Researcher: The target is the CheW protein from Natrialbaceae, possibly just one domain of it: MSTTKQTTDDLRTNVLEFALGENRYCVDIGYIAEIVDTADLTAVPNTADHVEGVMDLRGETTKIVNLRKIFGEDDGETLGSRIIVFKRKQDSKERIGWLADEVNQVREIQLQEVDTSVEGDGIAGVIRRDDDFVLWINPTDVRV

The starting antibody Fv, with each chain numbered sequentially, is: VH: EVQLQQSGAELVKAGASVKLSCPASGLTVIITRAHWVKQRPEQGLEWIGRIKMYKGTTKFDPKFQGKATITADTSSNTAYLQLSSLTSEDTAVYYCARTWEAFSTYWGQGTTLTVSS VL: DIQMTQSSSSFSVSLGDRVTITCKATEDVKKSVAWYQQKPGSAPRLLISGASTLETGVPSRFSGSGSGKDYTLSITSLQTEDVATYYCQQQRKGKWTFGGGTKLEIK

Predicted structure:
Amino acid sequence: MSTTKQTTDDLRTNVLEFALGENRYCVDIGYIAEIVDTADLTAVPNTADHVEGVMDLRGETTKIVNLRKIFGEDDGETLGSRIIVFKRKQDSKERIGWLADEVNQVREIQLQEVDTSVEGDGIAGVIRRDDDFVLWINPTDVRV
Amino acid sequence: EVQLQQSGAELVKAGASVKLSCPASGLTVIITRAHWVKQRPEQGLEWIGRIKMYKGTTKFDPKFQGKATITADTSSNTAYLQLSSLTSEDTAVYYCARTWEAFSTYWGQGTTLTVSS
Amino acid sequence: DIQMTQSSSSFSVSLGDRVTITCKATEDVKKSVAWYQQKPGSAPRLLISGASTLETGVPSRFSGSGSGKDYTLSITSLQTEDVATYYCQQQRKGKWTFGGGTKLEIK
């Protein structure tokens, strides 16, 4: 009966908020398999600068990507304390994890509060809070 | 579509200052940087510096400290390069570029600066 | 600071050639390398990012490779529109450094 009245503006989704440097980010929790503490990584030669290495998680090799380097927040010294591990892509055997400085909280957002006029690879939109912002990231678009 | 439309050519006397502009559209100020690059006639590309558009923080090549000032206006999505105490060595084309590190980089068409005696 | 050296300032080339342009960094730049094409009177055009990632709209005859300190831009089957100057660039730690450029000229 009311299905024709439901639009993207009425939809809600849950996002995980996390920090890199001075900036705050979020990603839809539907992409996330788990969150773990950063442990020793096994370096892999001839990979891109943002690939810090691999990690074994319950028998699965996971490629660990340093988002500070991708987003220009790298100070050269800091390795994030947490890893956000993503669900495997349907066409991929490779599991991906993102290093983050902090993992804050899960929040519900209404899609109508997201400014989607922002353009750029990997950006789904911006959520403004008073004098701050949270950058909503589409993990499938981040080049790893 | 991303567009960077730099300000027009300038002819300025030695000793004066000039401020060049690089308004952009199709790009966010939130996470992107603006870079300025100098190219003297028949010479290579020299990086001057960059600004984080939203945070306003800058980095410069040491050669340009004291010569160049880089600013941003987030409401107009515009980066600026100011050059002081102009000499003939400042005669060049000045390019702006916008990027979110590790992603694509977009360039303006360049602004020709000619410094006359 | 990191320096980027392109050993050749120019090449004389023929249409259809395979051309290889090299760039050497003074330290490991971990594939944070871009390649640019510049024609007279025009802004630099990004061809390759991350040492090997081809940018949208760039012909597949262009490719990039390398790791550590040593990087290469290759052009297969050179065409007239490929006559230009090519620059490598490193981007580590928020700073840019350009190589000196390599100009391609048709024989």

All structures and binding outcomes here come from computed predictions, not from measurements.

What does L:R92L, in the light chain's CDR-L3, do?

Modeller: The starting design has no reliable placement on the target, so L:R92 has no known partner. The mutant is a poorer predicted binder. Its placement is uncertain too, leaving no contacts to explain the effect of exchanging a positive charge for a hydrophobic side chain.

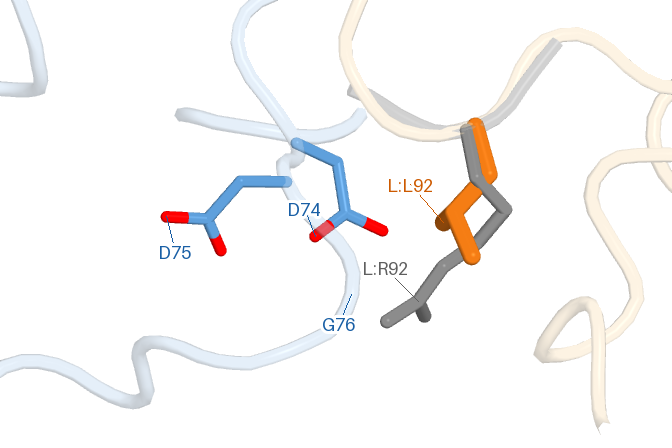
L:R92L near target D74, D75 and G76, with the old binder laid onto the new pose, the old side chain gray, the new one orange and target residues blue. Only one of the repeated predictions is pictured each time, with dashes for its possible hydrogen bonds; the description keeps to bonds found in a majority of the models.

Researcher: And H:I30F/H:F103V, which enlarges a side chain in the heavy chain's CDR-H1 and shrinks one in CDR-H3?

Modeller: Neither original residue has contacts that can be trusted. The pair comes out behind the starting design in the prediction. With the pose still unresolved, neither mutation can be singled out.

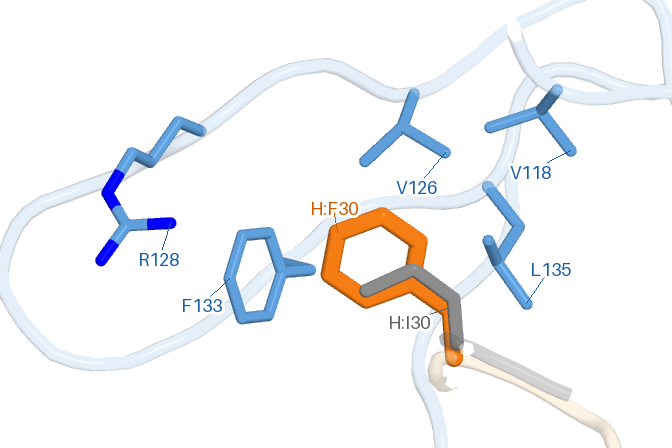
H:I30F shown with target V118, V126, R128, F133 and L135.

Researcher: What about H:G26R/H:T28N, both in CDR-H1?

Modeller: Again, the original contacts are unknown. This combination is predicted to be damaging. Losing glycine could restrict the loop's backbone, but the mutant offers no dependable pose against which to check that idea.

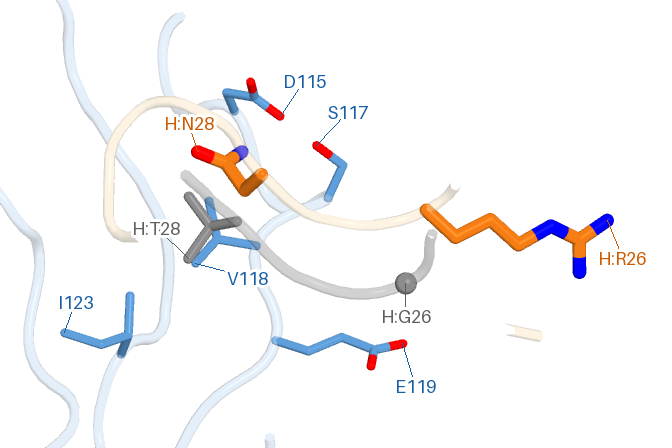
H:G26R/H:T28N shown with target D115, S117, V118, E119 and I123.

Researcher: How does H:I30V/H:R33L fare in the same loop?

Modeller: It trims an isoleucine and removes a charge, neither with an established partner. The result is a poorer predicted binder whose docking remains too uncertain to suggest why. The starting design stays the running best.

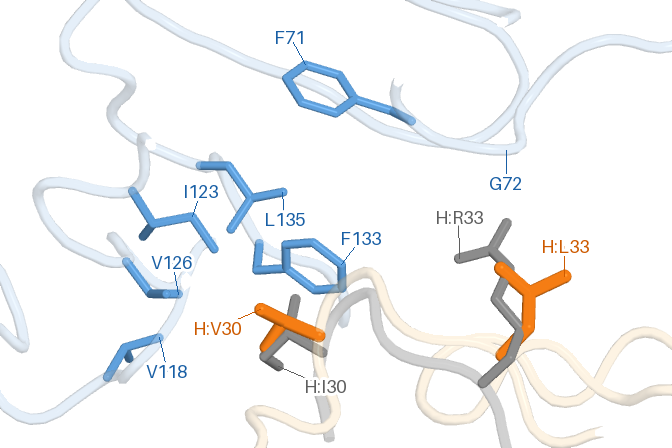
H:I30V/H:R33L shown with target F71, G72, V118, V126 and F133.

Researcher: What happens with H:E101D in CDR-H3?

Modeller: This shortens an acidic side chain of unknown contacts by one carbon. It is predicted to be advantageous and becomes the running best. A credible pose now emerges, with H:D101 resting against target F71. It also lies near the like charge of target D121, so charge attraction is an unlikely explanation. The shorter side chain may simply fit better.

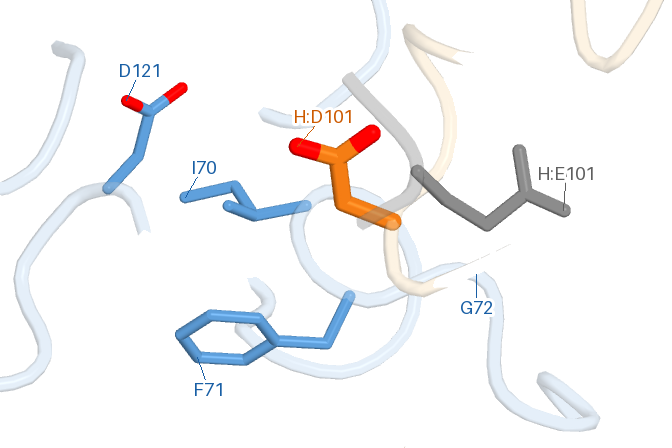
H:E101D shown with target I70, F71, G72 and D121.

Researcher: Building on that, what does H:K52N/H:Y54L do in CDR-H2?

Modeller: H:K52 lies against target E22 and forms a salt bridge with it, while H:Y54 packs against target F133. The mutant falls far behind in the prediction and has no convincing pose. Asparagine cannot supply the positive charge, and leucine lacks the aromatic ring. Either loss could be responsible.

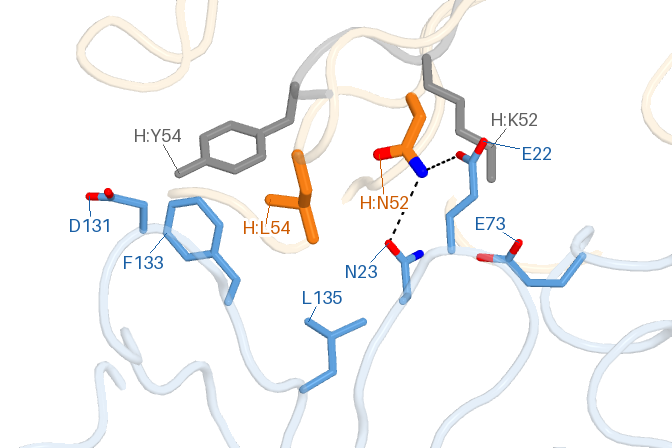
H:K52N/H:Y54L shown with target E22, N23, E73 and F133.

Researcher: And H:R33A/H:K52H?

Modeller: H:R33 leans on target G72 and hydrogen-bonds to the backbone of F71 and G72, while H:K52 pairs with E22. Replacing both is predicted to destabilize the complex greatly, and the placement becomes uncertain. Alanine has no side-chain hydrogen-bond donor, and histidine is shorter than lysine and usually neutral. Both mutants lacking H:K52 fare badly, though each carries a second change.

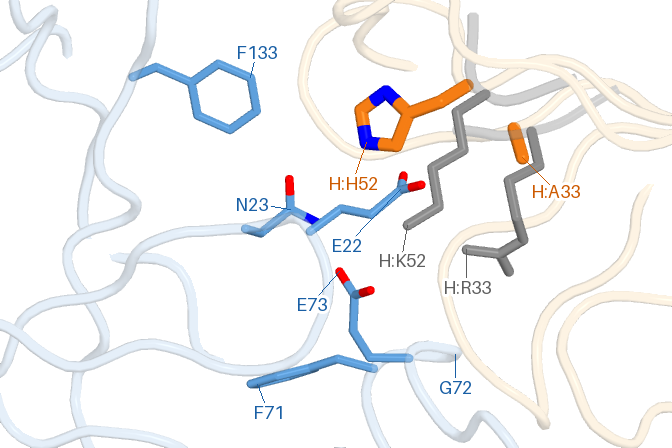
H:R33A/H:K52H shown with target E22, F71, G72 and E73.

Researcher: What does H:I30V do by itself?

Modeller: H:I30 sits against target V126 and F133. The mutation is predicted to be tolerated, with no clear change, so the running best stands. Valine touches both residues as well, suggesting that the extra carbon of isoleucine contributes little. Elsewhere H:Y54 gains contact with target D132 and a few contacts drop away, without evident net effect.

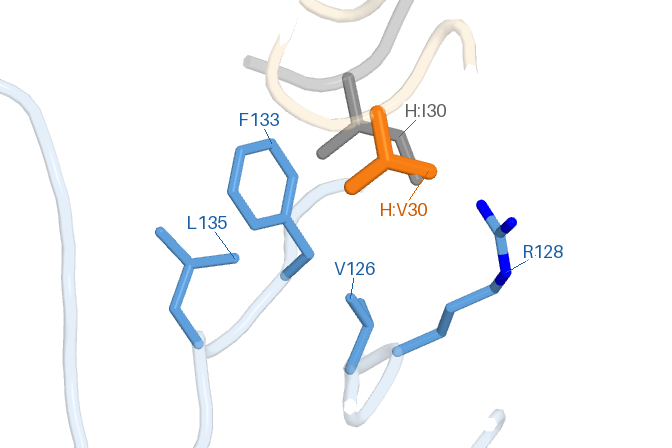
H:I30V shown with target V126, R128, F133 and L135.

Researcher: How about H:W100I/H:A102I, on either side of H:D101?

Modeller: H:W100 covers target F71, G120 and D121, and H:A102 makes a backbone-to-backbone hydrogen bond with target I70. This mutant is a far better predicted binder, and both mutations carry forward. H:I100 touches target E119, while H:I102 keeps the backbone bond and adds packing against I70. H:D101 now also reaches I70 and hydrogen-bonds to the backbone of D121, and H:F103 moves from I70 to D121. Removing bulk at one position and adding it at the other may seat the loop more snugly, but their shares cannot be separated.

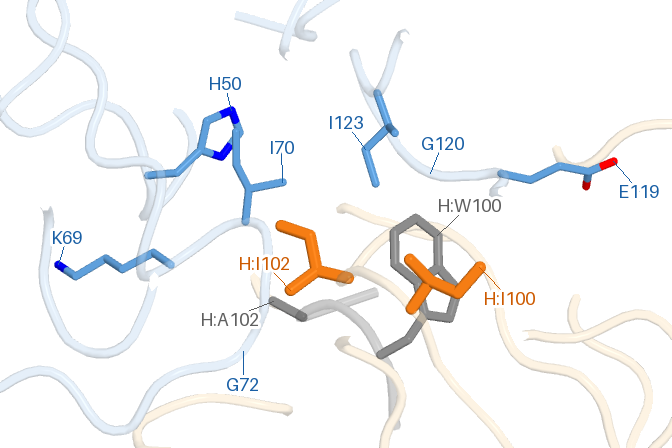
H:W100I/H:A102I shown with target K69, I70, E119 and G120.

Researcher: From there, what about H:R33G/H:I102L?

Modeller: H:R33 touches target G72 and bonds to the F71 backbone, while H:I102 holds I70 through both backbone and side chain. The pair is predicted to be severely damaging. H:L102 preserves the I70 contacts and adds target K69, but H:G33 makes no lasting contact. The salt bridges from H:K52 to target E22 and H:K59 to target D74 also disappear, although H:K55 gains one with D132. Losing the arginine is a plausible cause, but leucine could contribute.

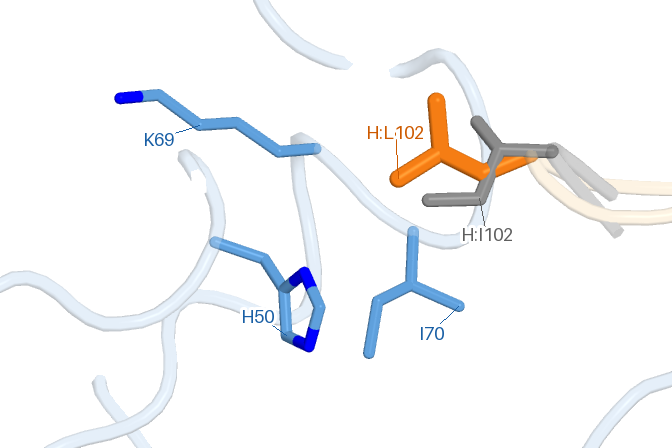
H:I102L shown with target H50, K69 and I70.

Researcher: What if the only mutation is H:I102P?

Modeller: That alters the residue that packs against target I70 and shares a backbone hydrogen bond with it. The mutant is a much poorer predicted binder, with no trustworthy pose. Alanine, isoleucine and leucine all support the bond. Proline lacks the amide hydrogen and constrains the backbone, so it probably disrupts this pairing or the loop's shape.

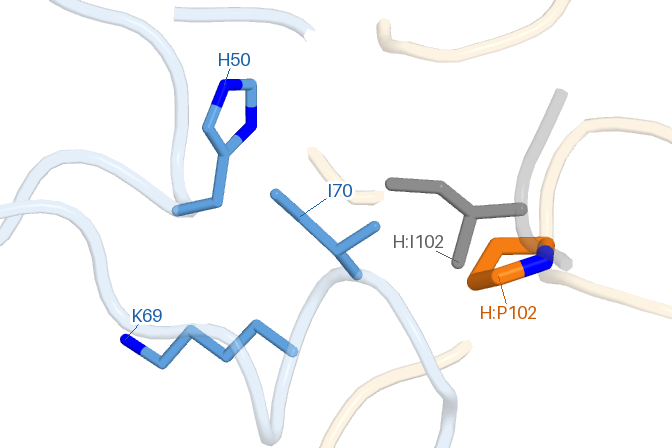
H:I102P shown with target H50, K69 and I70.

Researcher: And its neighbour, with H:D101L?

Modeller: H:D101 nestles against target I70, F71 and D121, bonding to the D121 backbone. Leucine is predicted to destabilize the complex sharply, and the docking is no longer well defined. Despite the hydrophobic neighbours, the site seems to need a short polar group: leucine's side chain cannot hydrogen-bond, and the original glutamate may be too long.

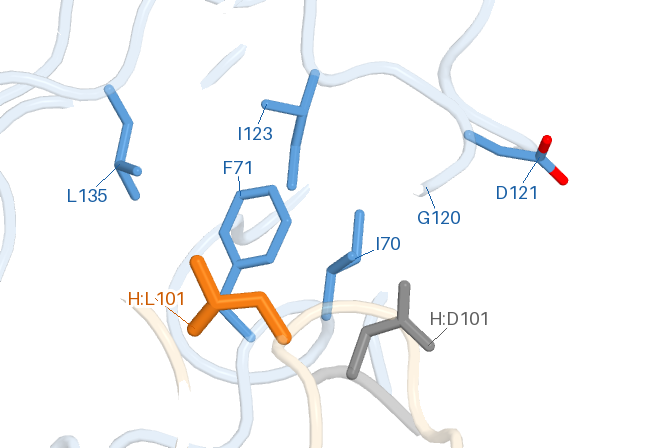
H:D101L shown with target I70, F71, G120 and D121.

Researcher: What does H:K55R do in CDR-H2?

Modeller: H:K55 hydrogen-bonds to the backbone of target E22. Arginine is predicted to stabilize the complex and joins the running best. It retains that bond, packs against E22, forms salt bridges with target E22 and D132, and hydrogen-bonds to N23. H:K52 also gains packing against E22. The broad guanidinium group probably suits this acidic patch because it can engage several partners at once.

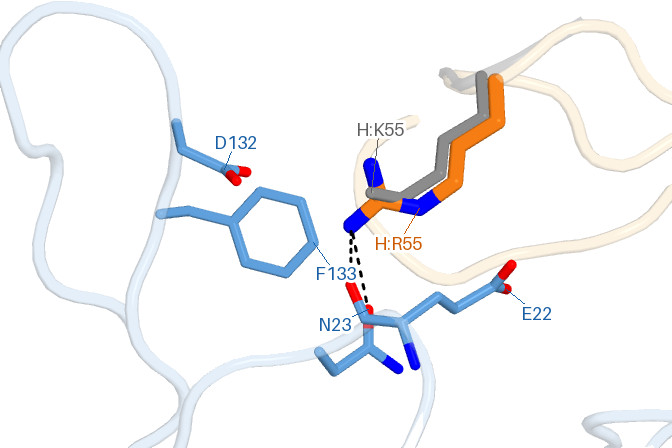
H:K55R shown with target E22, N23, D132 and F133.

Researcher: How does H:I31Q/H:R50V compare with that design?

Modeller: H:I31 rests on target L135, and H:R50 forms a salt bridge with target D74. The mutant comes out far behind in the prediction. H:Q31 actually touches more, packing against target Y25, F71 and L135 and hydrogen-bonding to Y25. However, H:V50 has no persistent partner, H:K59 loses its own bridge to D74, and H:D101 loses its bond to D121. Leaving D74 without these partners may outweigh the gains, though placing a polar glutamine among hydrophobic residues could also cost something.

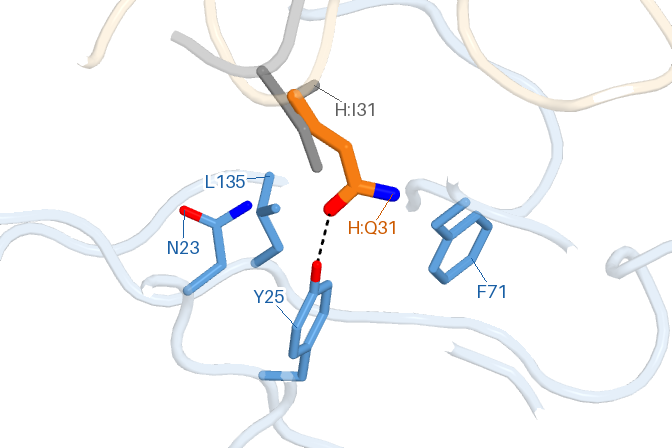
H:I31Q shown with target N23, Y25, F71 and L135.

Researcher: What about H:F103I?

Modeller: The H:F103 ring lies against target D121 and R143. Isoleucine makes for a far poorer predicted binder. It keeps only the R143 contact, and the bridges from H:R50 and H:K59 to target D74 are lost, while H:K52 gains one with E73. The flat ring may help set the orientation of the whole Fv. The earlier mutant with valine here fits that reading, although it has a second mutation and no reliable pose.

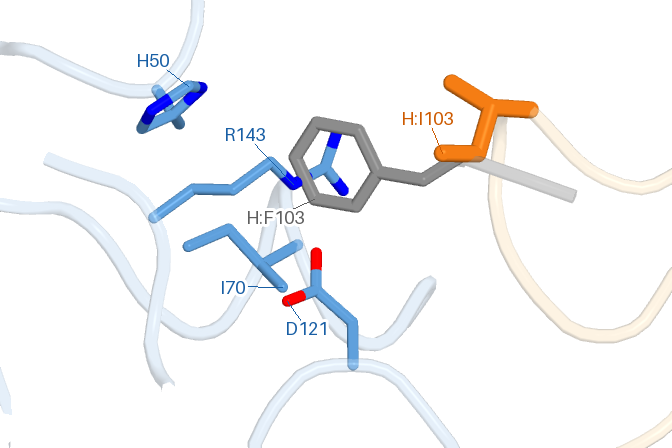
H:F103I shown with target H50, I70, D121 and R143.

Researcher: And H:Y54W?

Modeller: H:Y54 packs against target F133. Tryptophan comes out about level in the prediction and is not carried forward. It keeps F133 and reaches target R128, while L:S67 loses its packing against target N46. Either aromatic ring seems adequate here.

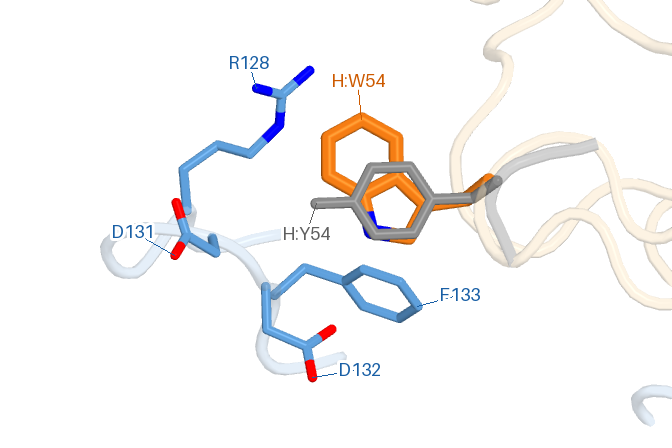
H:Y54W shown with target R128, D131, D132 and F133.

Researcher: What does H:I30L do?

Modeller: In the running best, H:I30 touches target R128 and F133. Leucine is predicted to be tolerated, with no clear gain, so isoleucine stays. The partners are unchanged, which, together with the valine result, suggests that this site accepts various branched aliphatic side chains.

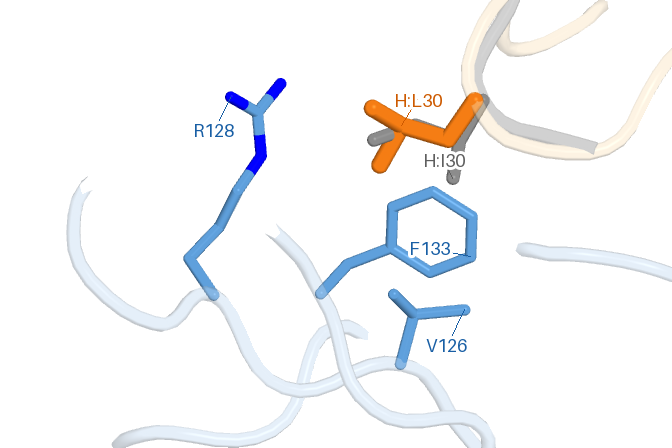
H:I30L shown with target V126, R128 and F133.

Researcher: Which design is best overall?

Modeller: The one carrying H:K55R/H:W100I/H:E101D/H:A102I, a far better predicted binder than the start, with a confidently modelled interface. Its sequence is: VH: EVQLQQSGAELVKAGASVKLSCPASGLTVIITRAHWVKQRPEQGLEWIGRIKMYRGTTKFDPKFQGKATITADTSSNTAYLQLSSLTSEDTAVYYCARTIDIFSTYWGQGTTLTVSS VL: DIQMTQSSSSFSVSLGDRVTITCKATEDVKKSVAWYQQKPGSAPRLLISGASTLETGVPSRFSGSGSGKDYTLSITSLQTEDVATYYCQQQRKGKWTFGGGTKLEIK

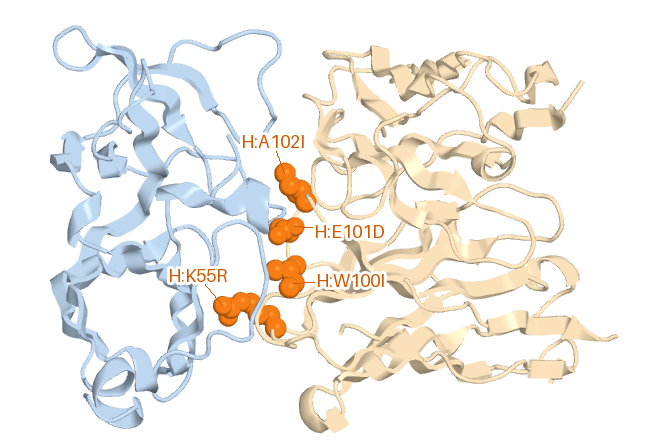
The whole final complex, with the target pale blue, the binder pale orange and side chains that differ from the start as orange spheres.

Researcher: So what does this target want from a binder?

Modeller: The predictions favor a CDR-H3 fitted against target I70, F71 and D121. That means aspartate at H:101, an aromatic ring at H:103, and isoleucines at H:100 and H:102, which are supported as a pair, with the H:102 backbone free to hydrogen-bond.

They also favor positive charges facing the target's acidic loops: H:R55 at E22 and D132, H:K52 at E22, and H:R50 and H:K59 at D74. H:R33 adds a bond to the F71 backbone. Among these, only H:R55 is supported by a single mutation. Target F133 takes an aromatic side chain at H:54 and an aliphatic one at H:30, with some freedom at both. The light chain contributes H-bonds from L:K31 and L:S67 to target N46, and contacts from L:K30 and L:R92 to D49.

The changes to avoid, according to the predictions, are glutamate or leucine at H:101, proline at H:102, loss of the H:103 ring, and removal of the basic side chains that meet the target.